# A minibinder for a dynein light chain, substitution by substitution

The surface in question is a set of β-strands and adjoining loops on probable cytoplasmic dynein light chain 2 from Caenorhabditis elegans. It mixes aromatic and aliphatic side chains with polar and charged ones.

The target sequence: MSEEKIEVKETDMEDPQRDMVISVVREAQRLYNIDKDVAAFVKEELDKKFGATWHVICGKCFGSRVSYEMGHFILLKCNKVNVMIYKCGY

The starting binder, 69 residues long: SPPRKLYEITVQINPDPSIVIRLRYYDRDGRLRERVILEVEEGDEEIVYTYDDDGNLIRIRRRRPVDPQ

The predicted pose of the binder on its target:
């Protein structure tokens, strides 16, 4: 099985944080196959690594509108699933 | 810490491969500053349009979507 490819669709993160977030998502995808479990794992890890509060949405299709702190948004595509990650709040 | 600048974004991901992203920047006074629109088609090059607060197009970028192999 080849290494999973993760595409960055949109982000305003600085490179070091972006790379760490991608690593967390890759680990989540390896551990879980249900979107909500991937989202939960990623949120929990990012809250630990970077402080609260992170929000994660996983899915093939969705609409969303959110406020986020500048420099803390990323939209990833992992195979056919999109992972939207952003920080807002304490 | 001082209050962080908040942005607002709308993301629509459809069953077909179109993605529309509008990025809005709001300063502390709630004024809209900038937006980015991304339109993506599956299998084709992505075309990314960047607009300023006044609606002027300031950048067009082409990039290739990642092929899952």
């Amino acid at each position: 099985m080849s290494e999973e490819k993760i595409e960055v669709k949109e982000t305003d993160m600085e490179d070091p944080q972006r790379d760490m977030v991608i690593s967390v998502v890759r680990e989540a995808q390896r551990l879980y196959n249900i979107d909500k479990d991937v989202a939960a794992f990623v949120k929990e890890e990012l809250d630990k690594k970077f402080g609260a509060t992170w929000h994660v949405i996983c899915g093939k299709c969705f609409g969303s509108r959110v406020s986020y702190e500048m420099g803390h948004f990323i939209l990833l595509k992992c195979n056919k699933v999109n992972v939207m990650i952003y920080k807002c709040g304490y | 810490s001082p209050p962080r600048k908040l942005y607002e974004i709308t993301v629509q991901i459809n069953p077909d491969p179109s993605i529309v992203i509008r990025l809005r920047y709001y300063d502390r006074d709630g004024r809209l500053r900038e937006r980015v629109i991304l339109e993506v088609e599956e299998g084709d090059e992505e075309i990314v349009y960047t607009y300023d607060d006044d609606g002027n197009l300031i950048r067009i970028r082409r990039r290739r979507p990642v092929d899952p192999q």

All structures and outcomes here are computed rather than measured, so read every effect on binding as a prediction. Each mutant is built on the running best and compared with it, and substitutions are always in the binder. The first running best is the starting design, which has no reliably modeled position on the target.

## Mutant 1

A quick check on tyrosine 7 to glutamate, isoleucine 9 to alanine, isoleucine 13 to valine and arginine 63 to tyrosine: gain, loss or wash? A predicted loss. Three substitutions shrink side chains on the binder's first strand, but neither design docks reliably, so contacts cannot explain the result.

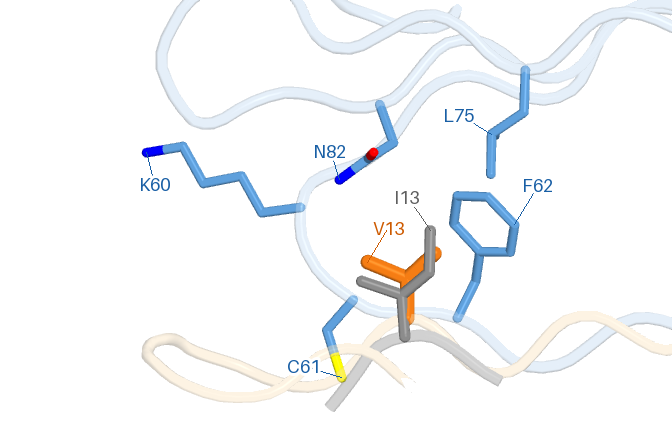
Isoleucine 13 to valine, with the old side chain gray, the new one orange, and target residues including Cys61, Phe62 and Leu75 blue. Here and below, any dashes link polar atoms that lie close in one sampled model; the discussion ignores those that don't recur across predictions.

## Mutant 2

Does combining threonine 10 to asparagine, isoleucine 13 to valine, isoleucine 21 to lysine and proline 65 to lysine help or hurt? It hurts predicted binding. Asparagine and lysine generally suit strands less well than the β-branched residues at binder positions 10 and 21, though without a dependable complex that explanation is speculative.

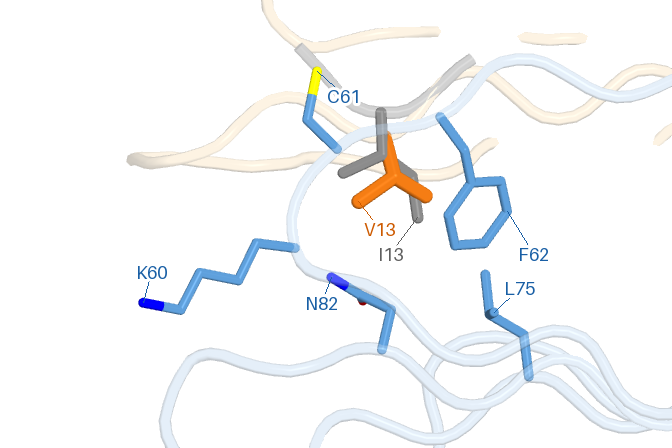
Isoleucine 13 to valine, beside target Cys61, Phe62 and Asn82.

## Mutant 3

Say we put glutamate 46 to phenylalanine into the binder: gain, loss or no real change? No real change is predicted. A ring replaces a negative charge on the fourth strand, the binder's placement stays uncertain, and the substitution is set aside.

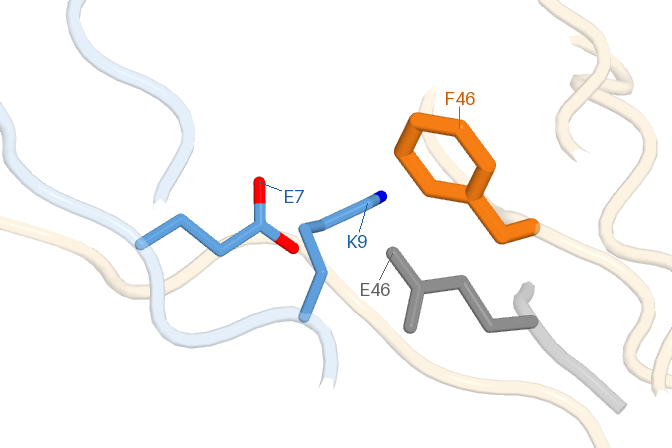
Glutamate 46 to phenylalanine, with target Glu7 and Lys9.

## Mutant 4

Would tyrosine 7 to phenylalanine, glutamine 12 to leucine, isoleucine 13 to tyrosine and isoleucine 19 to aspartate hurt the binder's grip? Yes, they are expected to weaken it. The first strand is reshaped and the second gains a charge, but there are no trustworthy contacts to show which matters.

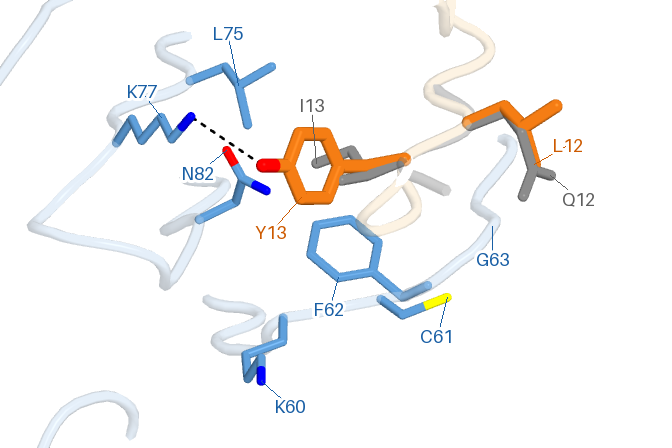
Isoleucine 13 to tyrosine and glutamine 12 to leucine, near target Phe62, Gly63 and Leu75.

## Mutant 5

Is valine 36 to arginine beneficial, detrimental or neutral? Neutral, by prediction. A long, positive side chain on the third strand leaves the docking unresolved, and the starting design remains the running best.

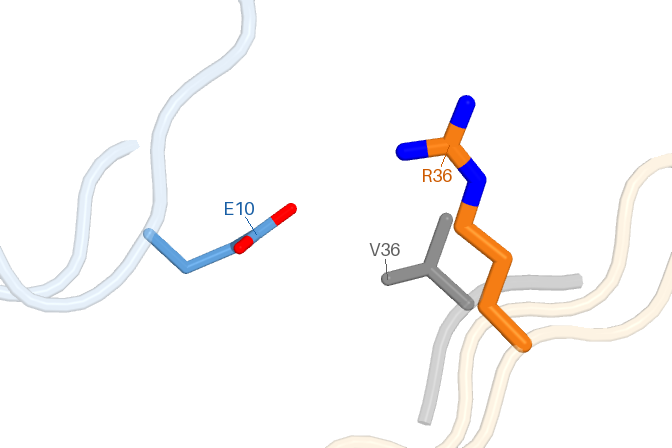
Valine 36 to arginine, with target Glu10.

## Mutant 6

Take lysine 5 to arginine, isoleucine 9 to alanine, isoleucine 13 to valine and proline 65 to isoleucine: gain, loss or wash? A computed loss. Two loop substitutions accompany a trimming of the first strand, and the complex is too uncertain to separate their effects.

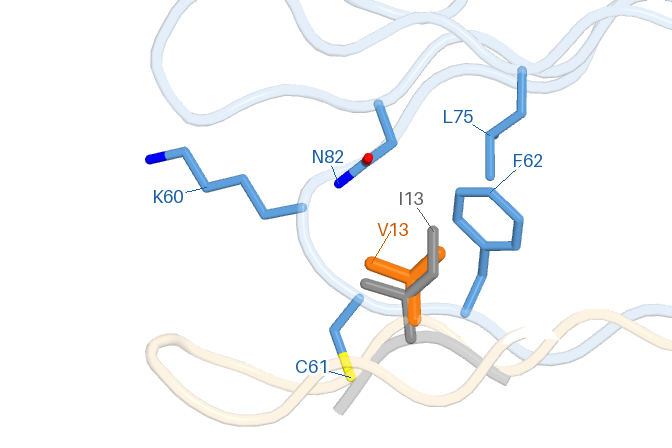
Isoleucine 13 to valine, among target Phe62, Leu75 and Asn82.

## Mutant 7

Do lysine 5 to arginine and glutamate 39 to isoleucine help or hurt? They help predicted binding, and both enter the running best. The binder now has a credible position, with its first strand hydrogen-bonded along the backbone of target Phe62, Ser64, Val66 and Tyr68, as in a β-sheet.

Binder Arg5, in a loop, bonds backbone to backbone with target Met70, while binder Ile39, on the third strand, rests against target Lys9. Lysine's long hydrocarbon stem plausibly suits a nonpolar neighbor, but neither substitution can take the credit alone.

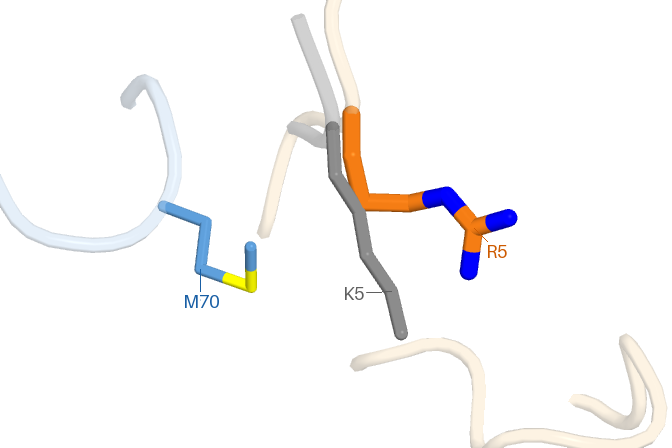
Lysine 5 to arginine, with target Met70.

## Mutant 8

Suppose the binder receives isoleucine 9 to alanine, isoleucine 13 to valine, glutamate 46 to phenylalanine and proline 65 to isoleucine: gain, loss or no real change? A large predicted loss, and the docking becomes uncertain again.

Beforehand, binder Ile9 touches target Val66, Tyr68 and Phe73, and binder Ile13 sits among target Cys61, Phe62, Leu75 and Asn82. Binder Glu46 forms a salt bridge with target Lys9, and binder Pro65 meets target Glu7. With all these sites altered together, the cause cannot be assigned.

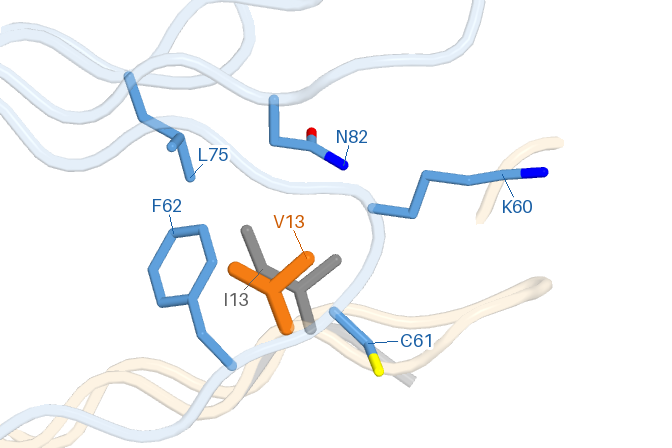
Isoleucine 13 to valine, with target Cys61, Phe62, Leu75 and Asn82.

## Mutant 9

Would tyrosine 7 to glutamate with isoleucine 9 to alanine loosen the binder's hold? Probably, according to the prediction. Both positions keep their backbone bonds. Binder Glu7 adds a hydrogen bond to target Tyr68 but lies close to target Asp12, which may repel it. Binder Ala9 loses the packing against target Val66, and the bond from binder Arg5 to target Met70 also goes.

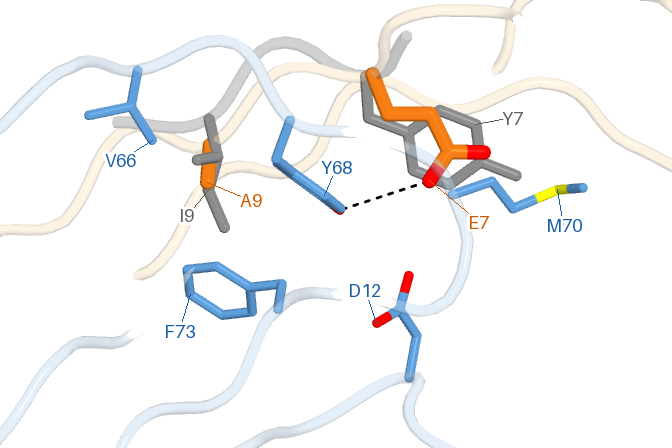
Tyrosine 7 to glutamate and isoleucine 9 to alanine, with target Asp12, Val66 and Tyr68.

## Mutant 10

Which word fits tyrosine 7 to phenylalanine, valine 11 to arginine, proline 15 to tryptophan and valine 66 to threonine: beneficial, detrimental or neutral? Strongly detrimental in the prediction, with no dependable placement left. In the running best, binder Val11 lies against target Met84 and binder Pro15 against target Cys61. A charged arginine or bulky tryptophan may fit these nonpolar contacts poorly, although neither is tested alone.

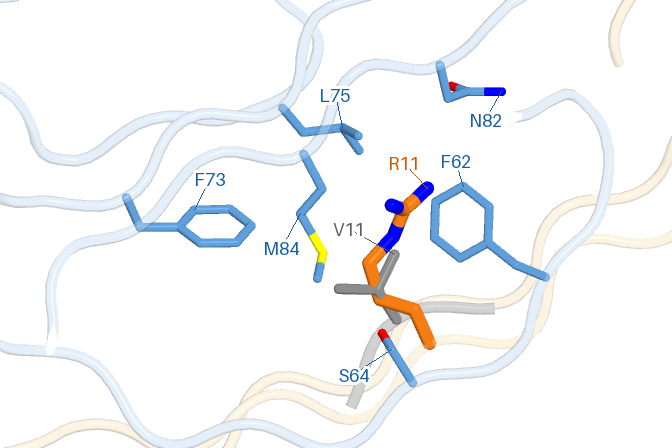
Valine 11 to arginine, with target Ser64, Phe73 and Met84.

## Mutant 11

A quick check on isoleucine 9 to alanine with proline 65 to isoleucine: gain, loss or wash? A predicted wash, so the running best stands. Binder Ala9 keeps the backbone bond to target Val66 and still touches Tyr68, though it gives up packing against Val66 and Phe73. Binder Ile65 only grazes the target. New contacts, including a salt bridge from binder Glu41 to target Lys9, may compensate.

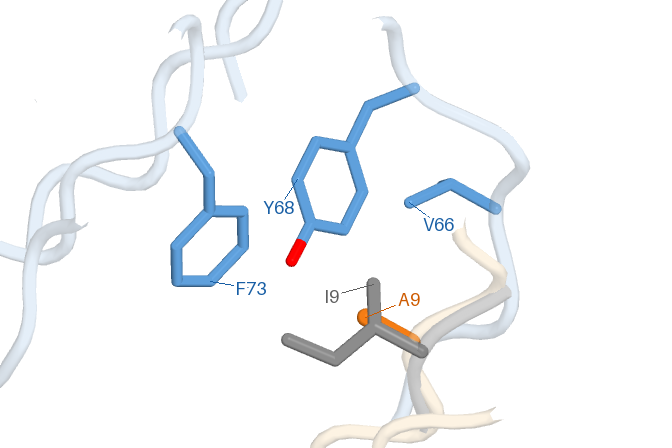
Isoleucine 9 to alanine, with target Val66, Tyr68 and Phe73.

## Mutant 12

Does glutamate 8 to histidine help or hurt? It probably hurts modeled binding. Binder Glu8, on the first strand, forms a salt bridge with target Arg65 and leans against Ser67. Histidine hydrogen-bonds to that serine but is mostly uncharged, so the missing charge pair is a likely cost.

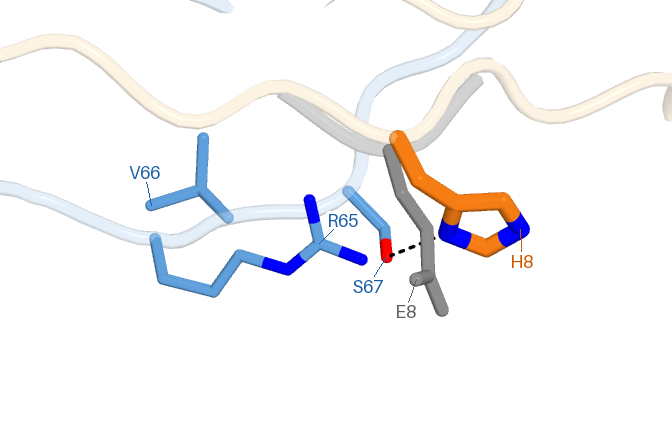
Glutamate 8 to histidine, with target Arg65 and Ser67.

## Mutant 13

Say we introduce valine 66 to tyrosine: gain, loss or no real change? No real change is expected, and valine stays. This binder loop position leaves target Lys5, pairs with the backbone of target Val8, and hydrogen-bonds to target Arg18 and Asp19. Meanwhile, binder Arg4 loses its salt bridge to target Glu69. New contacts need not add up to a better design.

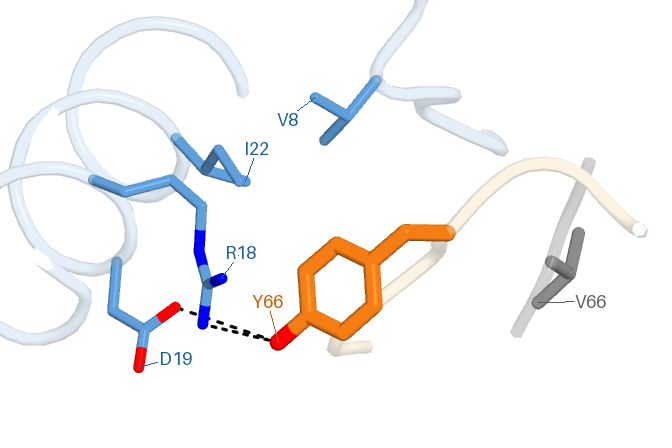
Valine 66 to tyrosine near target Val8, Arg18 and Asp19, with the old binder overlaid on the new pose.

## Mutant 14

Would isoleucine 9 to alanine, isoleucine 13 to valine, proline 17 to glycine and proline 65 to isoleucine hurt the binder's grip? No, they are predicted to improve it, and all four join the running best.

The contacts do not readily explain this. Binder Ala9 and Val13 keep their backbone bonds but touch less, with Val13 losing target Leu75, and the contacts gained elsewhere also appear in the neutral mutant 11. That mutant lacks only the substitutions at 13 and 17, which points to this pair. Position 17 makes no lasting contact with the target, but removing proline may relax the binder's second strand.

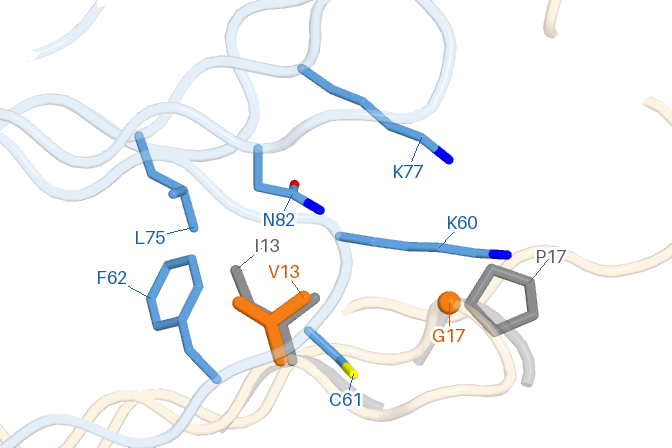
Isoleucine 13 to valine and proline 17 to glycine, with target Cys61, Phe62 and Leu75.

## Mutant 15

Taken together, are leucine 38 to phenylalanine, glutamate 46 to tyrosine, arginine 61 to lysine and arginine 63 to tyrosine beneficial, detrimental or neutral? Neutral as modeled, and none is kept. Binder Tyr46 trades the salt bridge with target Lys9 for packing. It also hydrogen-bonds to the backbone of target Val8, while binder position 63 loses such a bond, so the effects may cancel. Binder positions 38 and 61 stay out of regular contact.

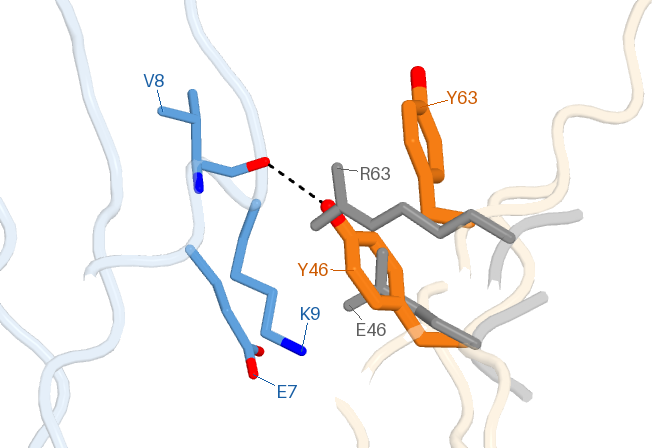
Glutamate 46 to tyrosine and arginine 63 to tyrosine, with target Glu7, Val8 and Lys9.

## Mutant 16

Take tyrosine 7 to glutamate with glutamate 42 to proline: gain, loss or wash? A computed loss. As in mutant 9, binder Glu7 approaches target Asp12 and binder Arg5 loses its backbone bond to target Met70. The repetition supports charge repulsion as a cause, although Pro42, which has no consistent target contact, could also disturb the binder's third strand.

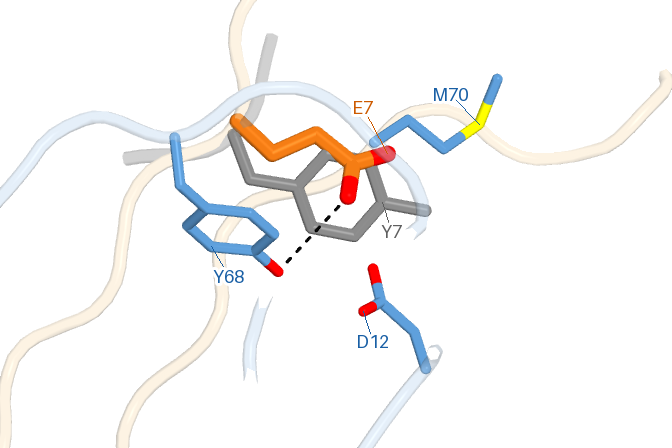
Tyrosine 7 to glutamate, with target Asp12, Tyr68 and Met70.

## Mutant 17

Do arginine 5 to methionine and leucine 23 to tyrosine help or hurt? Neither, by prediction, so both are dropped. Binder Met5 retains the backbone bond to target Met70, which requires no arginine side chain. Binder Tyr23 keeps leucine's contact with target Tyr68 and adds a hydrogen bond to target Glu10, perhaps offset by binder Glu8 letting go of target Ser67.

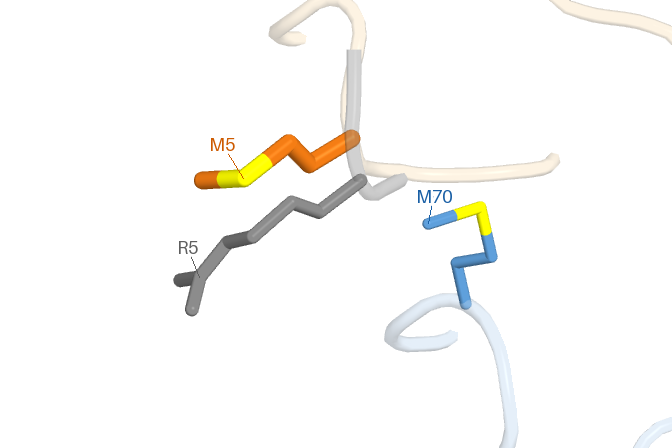
Arginine 5 to methionine, with target Met70.

## Mutant 18

Suppose the binder receives glutamine 12 to serine and isoleucine 39 to tyrosine: gain, loss or no real change? A large predicted loss. Binder position 12 only brushes the target before and after, while binder Tyr39 still meets target Lys9 and even bonds to its backbone. Binder Glu8 loses target Ser67, but that also happens in the neutral mutant 17. The contacts leave so large a drop unexplained.

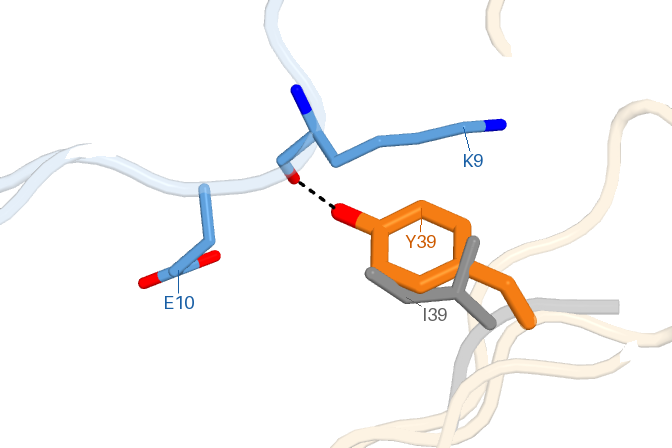
Isoleucine 39 to tyrosine, with target Lys9 and Glu10.

## Mutant 19

Would glutamate 46 to phenylalanine weaken the binder's hold? No, it is predicted to strengthen it slightly, and it enters the running best. Binder Glu46 pairs with target Lys9 but also sits near the negative target Glu7. Phenylalanine lies against the lysine instead, plausibly relieving repulsion, and binder Arg4 regains its salt bridge to target Glu69. The same substitution is neutral in mutant 3, so its value appears to depend on the surrounding sequence.

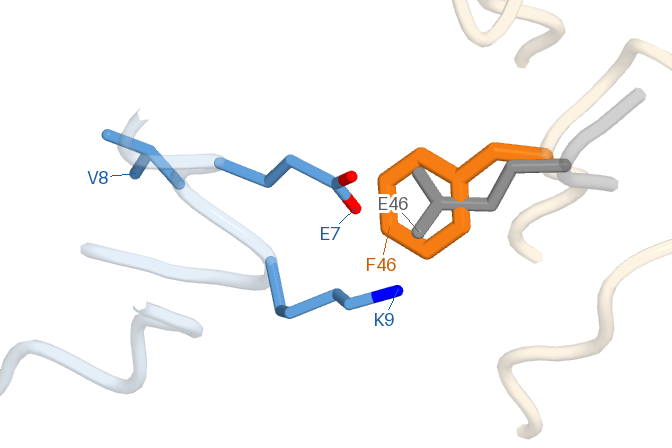
Glutamate 46 to phenylalanine, with target Glu7, Val8 and Lys9.

## What this target wants from a binder

Mutant 19 is the best design overall, predicted to be far better than the start, with moderate confidence in its interface. It carries Arg5, Ala9, Val13, Gly17, Ile39, Phe46 and Ile65 in place of the starting residues.

Its sequence: SPPRRLYEATVQVNPDGSIVIRLRYYDRDGRLRERVILIVEEGDEFIVYTYDDDGNLIRIRRRRIVDPQ

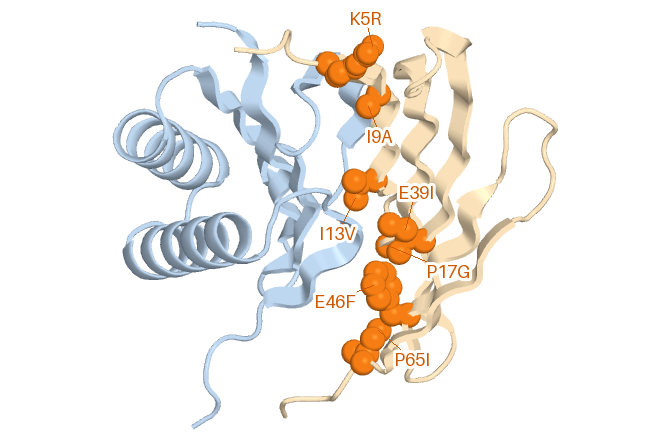
The whole final complex, with the target pale blue, the binder pale orange, and side chains that differ from the start as orange spheres.

The predictions favor a binder that extends the target's sheet, with binder positions 5, 7, 9, 11 and 13 bonding to the backbone of target Met70, Tyr68, Val66, Ser64 and Phe62, respectively. Along this stretch they favor tyrosine at 7, probably glutamate at 8 beside target Ser67, and compact nonpolar residues at 9, 11 and 13. Position 5 appears more tolerant.

Around target Lys9, the favored arrangement combines nonpolar binder residues, Ile39 and Phe46, with a salt bridge from binder Glu41. Positions without direct contacts count too: the best design differs from the much poorer mutant 8 only by glycine instead of proline at 17, suggesting that backbone freedom matters there.

The predictions argue against an acidic residue at binder position 7, near target Asp12. Arginine at 11, tryptophan at 15, serine at 12 and tyrosine at 39 also warrant caution in a binder, since each appears in a large predicted loss, although always alongside other substitutions.